The target is uL24, a protein of the large ribosomal subunit of Candida albicans. The site spans several strands, neighboring loops and part of a helix, mixing lysines and glutamates with a small hydrophobic patch.

Target sequence: MAKISQDVSSSRSKARKAYFTASSVERRVLLSAPLSKELRQQYNVKSLPIRQNDEVLVVRGSKKGSEGKVNSVYRLKFAIQVDKLQKEKSNGASVPINIHPSKVVITKLHLDKDRKALIQRKGGKAE

Starting antibody Fv: VH: QVQLVQSGAEVKKPGASVKVSCKAFGYTFTNYQIHWVRQAPGQGLEWVGWIHPKYDVANYAQKFQGRVTMTRDTSISTAYMELSRLRSDDTAVYYCARYDKDDVSLDIWGQGTMVTVSS VL: DIQMTQSPSSVSASVGDRVTIACRASESILKYLNWYQQRPGKAPQLLIYAASTLQSGVPSRFSGSGSGTDFTLTINSLQPEDFATYYCQQGYNMPLTFGGGTKLEIK

A model of the two together, with the target as the first chain:
Amino acid sequence: MAKISQDVSSSRSKARKAYFTASSVERRVLLSAPLSKELRQQYNVKSLPIRQNDEVLVVRGSKKGSEGKVNSVYRLKFAIQVDKLQKEKSNGASVPINIHPSKVVITKLHLDKDRKALIQRKGGKAE
Amino acid sequence: QVQLVQSGAEVKKPGASVKVSCKAFGYTFTNYQIHWVRQAPGQGLEWVGWIHPKYDVANYAQKFQGRVTMTRDTSISTAYMELSRLRSDDTAVYYCARYDKDDVSLDIWGQGTMVTVSS
Amino acid sequence: DIQMTQSPSSVSASVGDRVTIACRASESILKYLNWYQQRPGKAPQLLIYAASTLQSGVPSRFSGSGSGTDFTLTINSLQPEDFATYYCQQGYNMPLTFGGGTKLEIK
């Protein structure tokens, strides 16, 4: 199921390559967040995989109402870290808070060539 | 002269609704969240919720969930709070306040709107 | 929800006195503590944010200190206009929560 699920390639090299590619794509989709109403109208896309340097508004959880730039995206933990959002450990040190993308709305997109191409592949307007 | 100006006092019967307005002056309305805080007579301050005027996103304290709606009209720089199914313990002064996300504080407050709910 | 406990609930003092008001959070809020002044019949006004930073226009006789769970507001050399109710408020988590207030009265 995992690495060979449908029209199975006769080459294990091709099948293994497809498996890793699909896993990477699946992880990006799982890290998607909805766009703000303004951005959905501008780009004609409802959600995107969240990226470093995007700006977000937290809409659920204890940090709802917080706004800031995404400093880190942890695909393996399915979490993001937003600038200045921290908690205190028992030893007194401040550490970043992990936030799941389902708890945020993207309010500003960091655009590069890859991001514009993704928007167009989703049938949106990359400008 | 940054300020928030609220609508006038209201007297309501239990079960009615009230809609309080909060008009912003002297700053870009859409750049700041508006929070609502109430104060019953002789009591402390109680947070009701917030709205982000730019993104039209709102969130409410659990106590008010299902009874409160926060909206805005960006063309007139005005935020609104509507509270329904009023009870006598909703009698309070309702304040709107501007939230500064960088200082993490409520830096500008409206003058307050007294809402009296009497049977 | 983060509980904010203020003490004392009231204090009597004379013009020229020094007054200290305490505020304690039920869990660490780092430095995200604000102080507000509310004169009778008026809206609250921000005095101090980030535990110790004075809001623009606030006299230097006001000072704040603390981090984590324990915070203080100090007013040096009280003036007649300082007789009011003072509230602490945490900005660390939603819902925002306030202390119960400290009423400062003329002796």
């Amino acid at each position: 199921m995992a690495k060979i699920s449908q029209d199975v390639s006769s080459s294990r090299s091709k099948a293994r390559k497809a498996y890793f590619t699909a896993s990477s794509v699946e992880r990006r989709v799982l890290l998607s967040a909805p766009l703000s109403k303004e951005l959905r109208q501008q780009y004609n896309v409802k959600s995107l995989p969240i990226r470093q340097n995007d700006e977000v508004l937290v809409v659920r959880g204890s940090k709802k109402g917080s706004e800031g730039k995404v400093n880190s995206v942890y695909r393996l933990k399915f979490a993001i870290q937003v600038d200045k959002l921290q908690k205190e450990k028992s030893n007194g040190a401040s550490v970043p808070i992990n936030i799941h993308p389902s708890k945020v709305v993207i309010t500003k997109l960091h655009l590069d060539k890859d991001r514009k191409a993704l928007i167009q592949r989703k049938g949106g307007k990359a400008e | 002269q940054v300020q928030l100006v609220q609508s006038g006092a209201e007297v309501k019967k239990p079960g009615a609704s009230v809609k309080v307005s909060c008009k912003a002056f002297g700053y870009t309305f859409t750049n700041y969240q508006i929070h609502w805080v109430r104060q019953a007579p002789g009591q402390g301050l109680e947070w009701v919720g917030w709205i982000h005027p730019k993104y039209d996103v709102a969130n409410y304290a659990q106590k008010f969930q299902g009874r409160v709606t926060m909206t805005r009209d960006t063309s007139i720089s005005t935020a609104y709070m509507e509270l329904s199914r009023l009870r006598s313990d909703d009698t309070a002064v309702y304040y709107c306040a501007r939230y500064d996300k960088d200082d993490v504080s409520l830096d500008i407050w409206g003058q307050g709107t007294m809402v009296t709910v009497s049977s | 929800d983060i509980q904010m406990t203020q003490s004392p609930s009231s204090v009597s003092a004379s013009v020229g006195d020094r007054v200290t008001i305490a505020c304690r959070a039920s869990e660490s809020i780092l430095k995200y503590l604000n102080w507000y002044q509310q004169r009778p019949g008026k809206a609250p006004q921000l005095l101090i944010y980030a535990a110790s930073t004075l809001q623009s226009g606030v006299p230097s006789r006001f000072s704040g200190s603390g981090s984590g769970t324990d915070f203080t507001l100090t007013i040096n050399s009280l003036q007649p206009e300082d007789f009011a109710t003072y509230y602490c408020q945490q900005g660390y988590n939603m819902p925002l929560t306030f202390g119960g207030g400290t009423k400062l009265e003329i002796k």

H: and L: mark the antibody's heavy and light chains, numbered sequentially along each, and unprefixed residues belong to the target. All structures here are computed, so every effect on binding is a prediction rather than a measurement. Each design is compared with the template, the best design so far.

## Design 1

The mutations are L:S28→R and L:M94→H. The CDR-L1 serine hydrogen-bonds to E88, while the CDR-L3 methionine lies against K64 and bonds backbone to backbone with S62.

Predicted affinity increases, and both enter the template. The arginine forms a salt bridge with E88, and the histidine keeps the methionine's contacts. Either could be responsible.

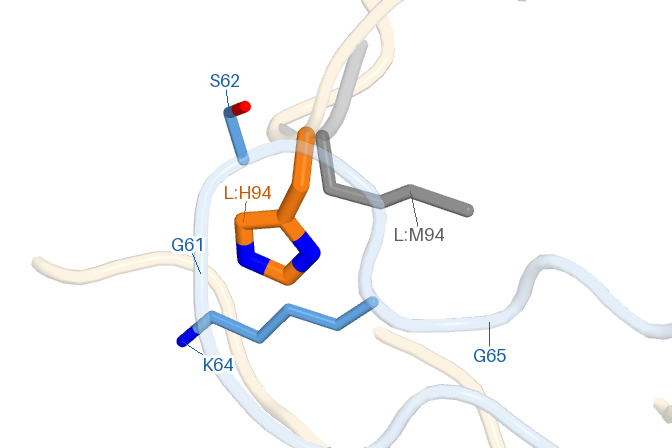
L:M94→H beside G61, S62, K64 and G65, with the old side chain gray, the new one orange and target residues blue. Only one of the repeated predictions is pictured each time, with dashes for its possible hydrogen bonds; a bond that most other predictions lack is treated as absent in the text.

## Design 2

H:Q33→Y comes with H:Y99→Q. The CDR-H1 glutamine hydrogen-bonds to E67 and the G65 backbone, whereas the CDR-H3 tyrosine only grazes G65.

The calculation strongly disfavors the pair, so the template stays. No reliable binding pose emerges. Tyrosine may be too bulky at H:33, but its effect is not isolated.

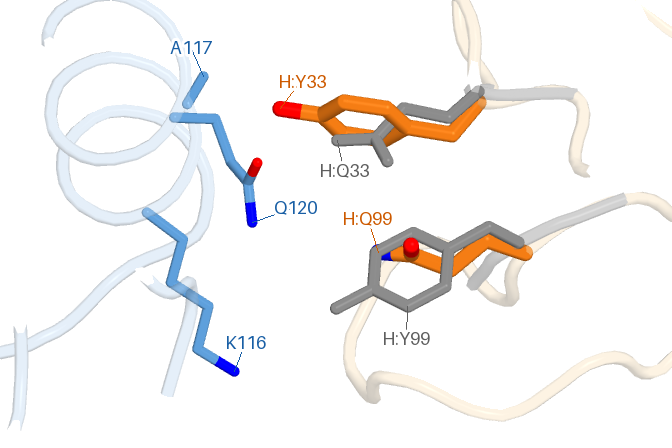
H:Q33→Y and H:Y99→Q, with the old binder overlaid on the new pose and K116, A117 and Q120 drawn.

## Design 3

L:Y92→Q replaces a CDR-L3 tyrosine that rests against K63 and hydrogen-bonds to both K63 and the Q86 backbone.

The modelled interaction gets weaker, and the tyrosine is retained. Glutamine preserves the hydrogen bonds but loses the packing, and L:N93 loses its bond to K63. The ring probably helps hold that lysine in place.

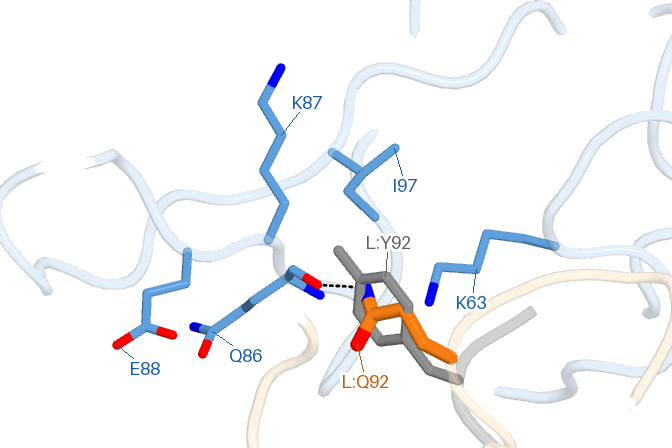
L:Y92→Q with K63, Q86, K87, E88 and I97.

## Design 4

H:Q33→L puts a hydrocarbon in place of the amide that bonds to G65 and E67.

Predicted affinity is far lower, and the mutation is dropped. Leucine touches G65 but cannot hydrogen-bond through its side chain, likely leaving polar target groups without partners. L:Y92 also loses contacts, and a new salt bridge from H:D102 to K84 does not compensate.

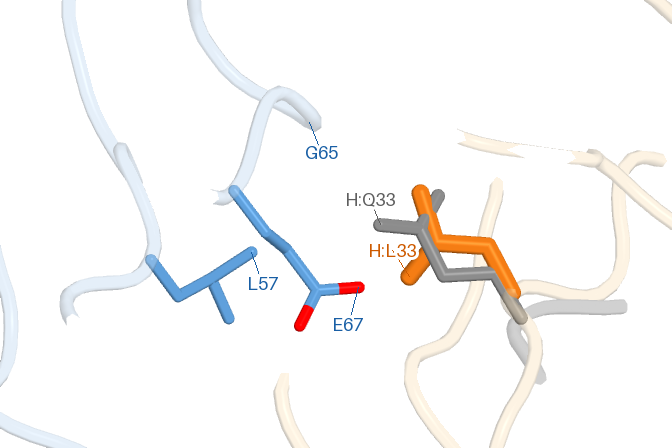
H:Q33→L with L57, G65 and E67.

## Design 5

In CDR-H2, H:K54→R changes a lysine that forms a salt bridge with E38.

The modelled interface improves slightly, and arginine joins the template. It keeps the bridge and also lies against E38, perhaps because its broad guanidinium group offers more contact surface.

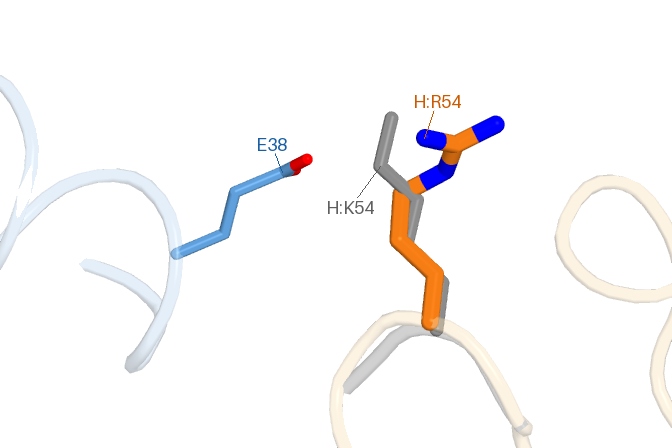
H:K54→R next to E38.

## Design 6

This design combines H:Q33→N, H:W50→L, H:N59→D and L:H94→Q. In the template, H:Q33 bonds to G65 and E67, H:W50 covers L57 and G65, and both H:N59 and L:H94 touch K64.

Predicted affinity decreases sharply, and none is kept. The shorter H:N33 reaches G65 but not E67, and H:L50 only skims the target. H:D59 touches K64 without a salt bridge, while L:Q94 bonds to its backbone. The losses at H:33 and H:50 are plausible causes, though neither is isolated.

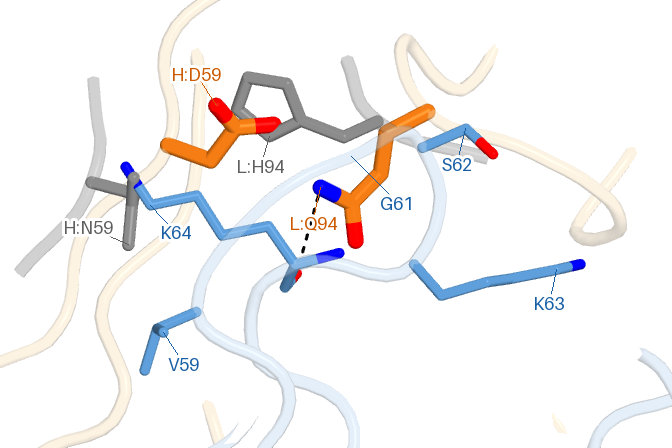
L:H94→Q and H:N59→D with V59, G61, S62, K63 and K64.

## Design 7

H:V57→I enlarges a CDR-H2 valine touching L57, and L:H94→E replaces the histidine alongside K64.

Predicted affinity is essentially unchanged, so the template stands. Isoleucine extends to V59 and V105, and glutamate forms a salt bridge with K64. These added contacts do not explain the flat result.

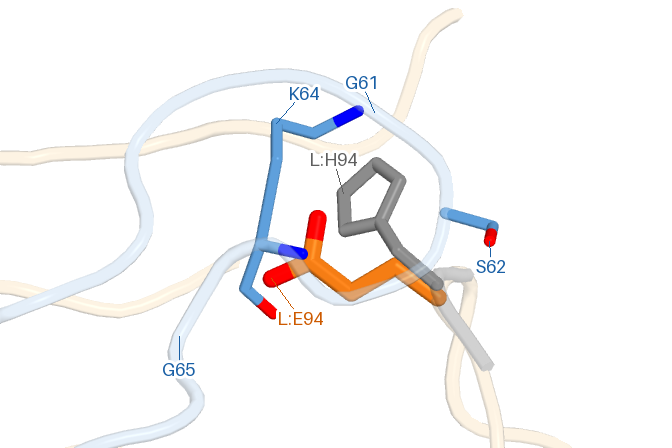
L:H94→E with G61, S62, K64 and G65.

## Design 8

H:V57→I and L:H94→E return, joined by H:N59→D and L:R28→S. Beforehand, the valine touches L57, the histidine and asparagine flank K64, and the arginine pairs with E88.

The calculation favors this set, and all four are carried forward. H:D59 and L:E94 both form salt bridges with K64, H:I57 contacts L57 and V59, and L:S28 hydrogen-bonds to E88. Surrounding K64 with carboxylates is a likely benefit, although the restored serine also distinguishes this design from design 7.

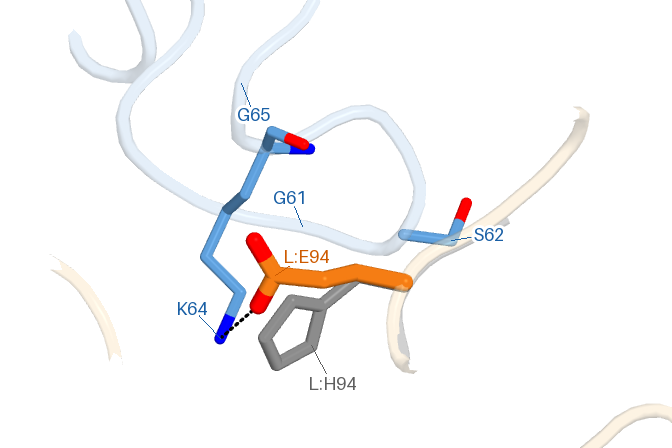
L:H94→E in this combination, with G61, S62, K64 and G65.

## Design 9

L:Y32→T shrinks a CDR-L1 residue that hydrogen-bonds to the K84 backbone.

Predicted affinity is slightly higher, making this the template. Threonine has no persistent contact with the target, so the contacts leave the gain unexplained.

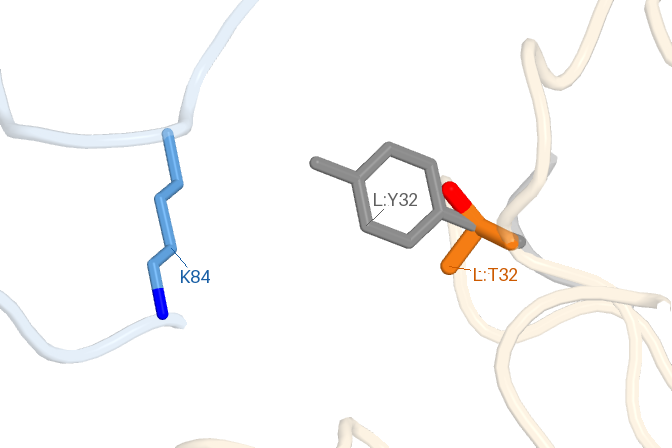
L:Y32→T near K84.

## Design 10

L:E94→M restores the original methionine in place of the glutamate paired with K64.

The modelled interface deteriorates, and glutamate stays. Methionine keeps the S62 backbone bond and touches K64 and G65, but this packing apparently cannot replace the salt bridge.

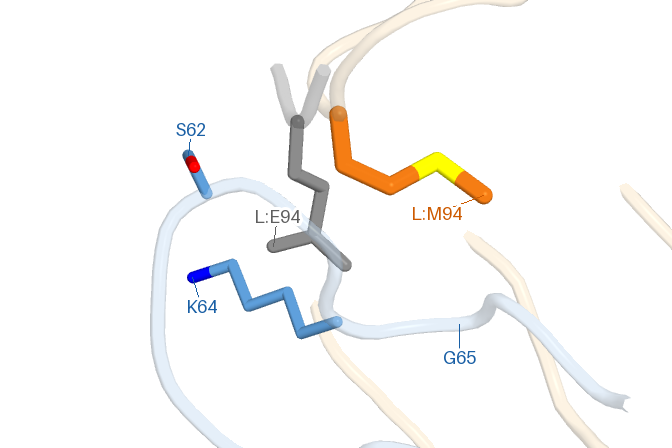
L:E94→M with S62, K64 and G65.

## Design 11

L:S28→K puts a positive charge where serine hydrogen-bonds to E88.

The modelled interaction is about as strong as before, and serine remains. Lysine forms a salt bridge with E88, while the one between H:R54 and E38 disappears. These may offset each other, or a charge here may simply add little.

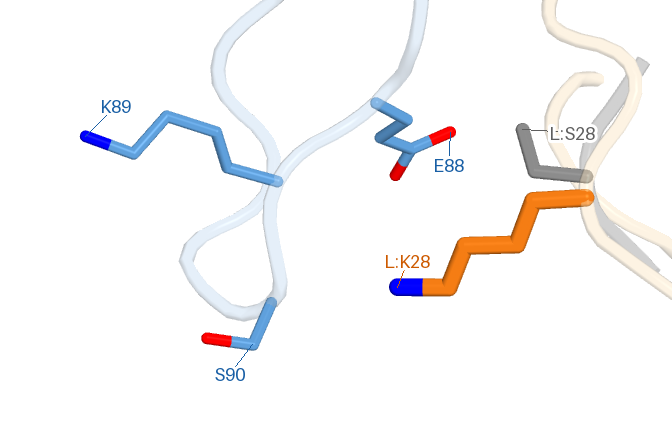
L:S28→K with E88, K89 and S90.

## Design 12

L:E94→T swaps the glutamate bridging to K64 for a short, neutral, polar residue.

Predicted affinity decreases, leaving the template as it is. Threonine adds a side-chain hydrogen bond to the S62 backbone but loses both packing and charge pairing with K64. As in design 10, the acid appears to matter in this template.

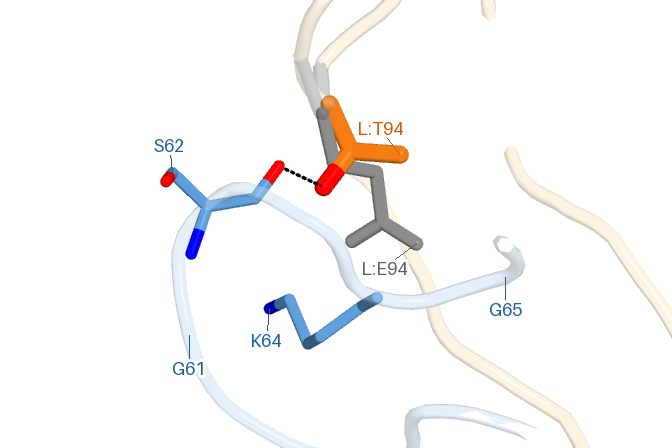
L:E94→T with G61, S62, K64 and G65.

## Design 13

H:A58→P and H:V104→P alter residues with no lasting target contact, while H:D59→N and L:E94→M replace the acids paired with K64.

The combination is disfavored by the calculation and set aside. Asparagine and methionine still touch K64, without salt bridges. The prolines make no stable contact, and H:W50 and H:I57 lose touch with L57. Lost charge pairing probably contributes, and proline may also distort CDR-H2.

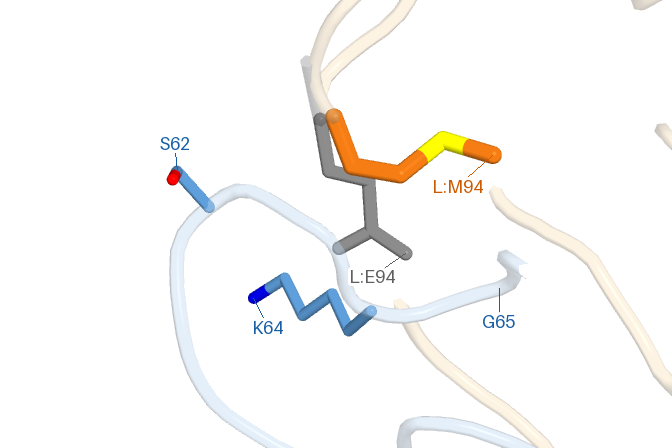
L:E94→M in this combination, with S62, K64 and G65.

## Design 14

Here H:W50→Q and H:Y55→L accompany L:S28→R and L:E94→W. The template's tryptophan covers L57 and G65, its tyrosine meets S36 and T107, its serine bonds to E88, and its glutamate pairs with K64.

The modelled interaction gets much weaker, and nothing is carried forward. H:L55 keeps the tyrosine's partners and adds L57, and L:R28 bridges to E88. However, H:Q50 disengages, H:I57 loses L57 and V59, and L:W94 touches K64 and G65 with no salt bridge. Lost hydrophobic cover and charge pairing may share the blame.

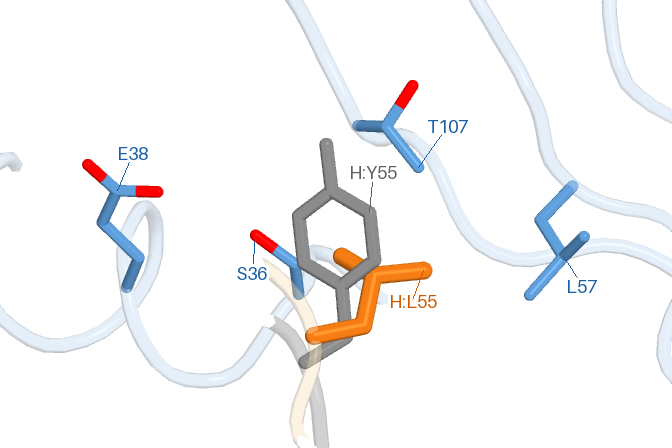
H:Y55→L with S36, E38, L57 and T107.

## Design 15

H:Q33→L and H:D59→N change the glutamine bonded to G65 and E67 and the aspartate paired with K64.

The modelled interface deteriorates greatly, so both are discarded. The new residues touch G65 and K64 respectively, without the polar interactions. Design 4 suggests that leucine alone could account for a drop this large.

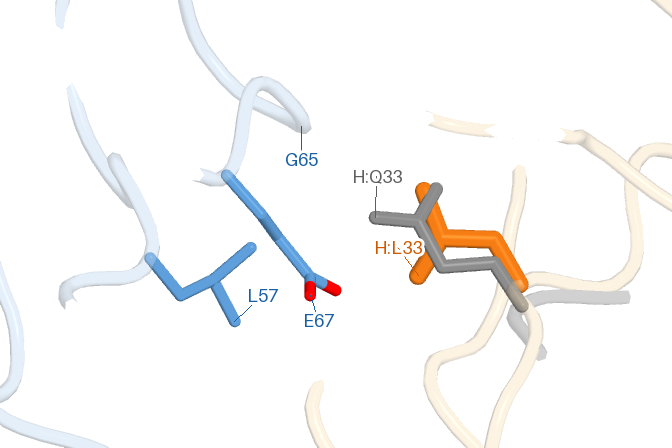
H:Q33→L in this pair, with L57, G65 and E67.

## What the target wants

The best overall is design 9, with a confidently modelled interface and far higher predicted affinity than the start. It carries H:K54→R, H:V57→I, H:N59→D, L:Y32→T and L:M94→E.

Final sequence: VH: QVQLVQSGAEVKKPGASVKVSCKAFGYTFTNYQIHWVRQAPGQGLEWVGWIHPRYDIADYAQKFQGRVTMTRDTSISTAYMELSRLRSDDTAVYYCARYDKDDVSLDIWGQGTMVTVSS VL: DIQMTQSPSSVSASVGDRVTIACRASESILKTLNWYQQRPGKAPQLLIYAASTLQSGVPSRFSGSGSGTDFTLTINSLQPEDFATYYCQQGYNEPLTFGGGTKLEIK

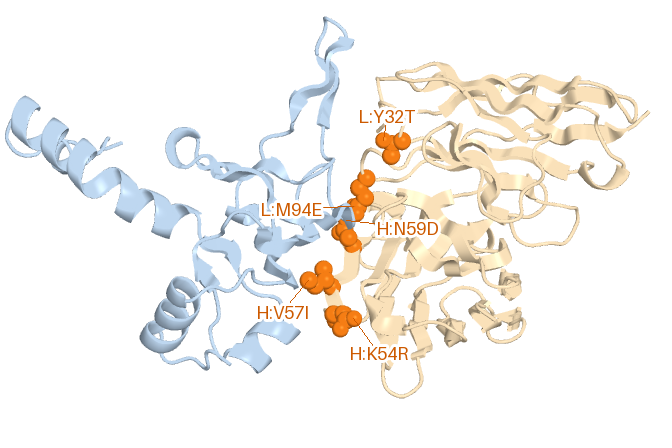
The final complex, with the target pale blue, the binder pale orange and side chains that differ from the start as orange spheres.

The predictions favor glutamine at H:33 to reach both G65 and E67, and tyrosine at L:92 against K63. They also favor acids around K64, with direct evidence for glutamate at L:94 and support from combined mutations for aspartate at H:59. Tryptophan at H:50 appears valuable over L57 and G65, next to an aliphatic H:57, though neither position is changed alone.

Arginine at H:54, facing E38, and threonine at L:32 bring small predicted gains, while L:28 accepts serine or lysine opposite E88. The calculations argue against making H:33 hydrophobic, removing the rings at L:92 or H:50, or neutralizing the partners of K64.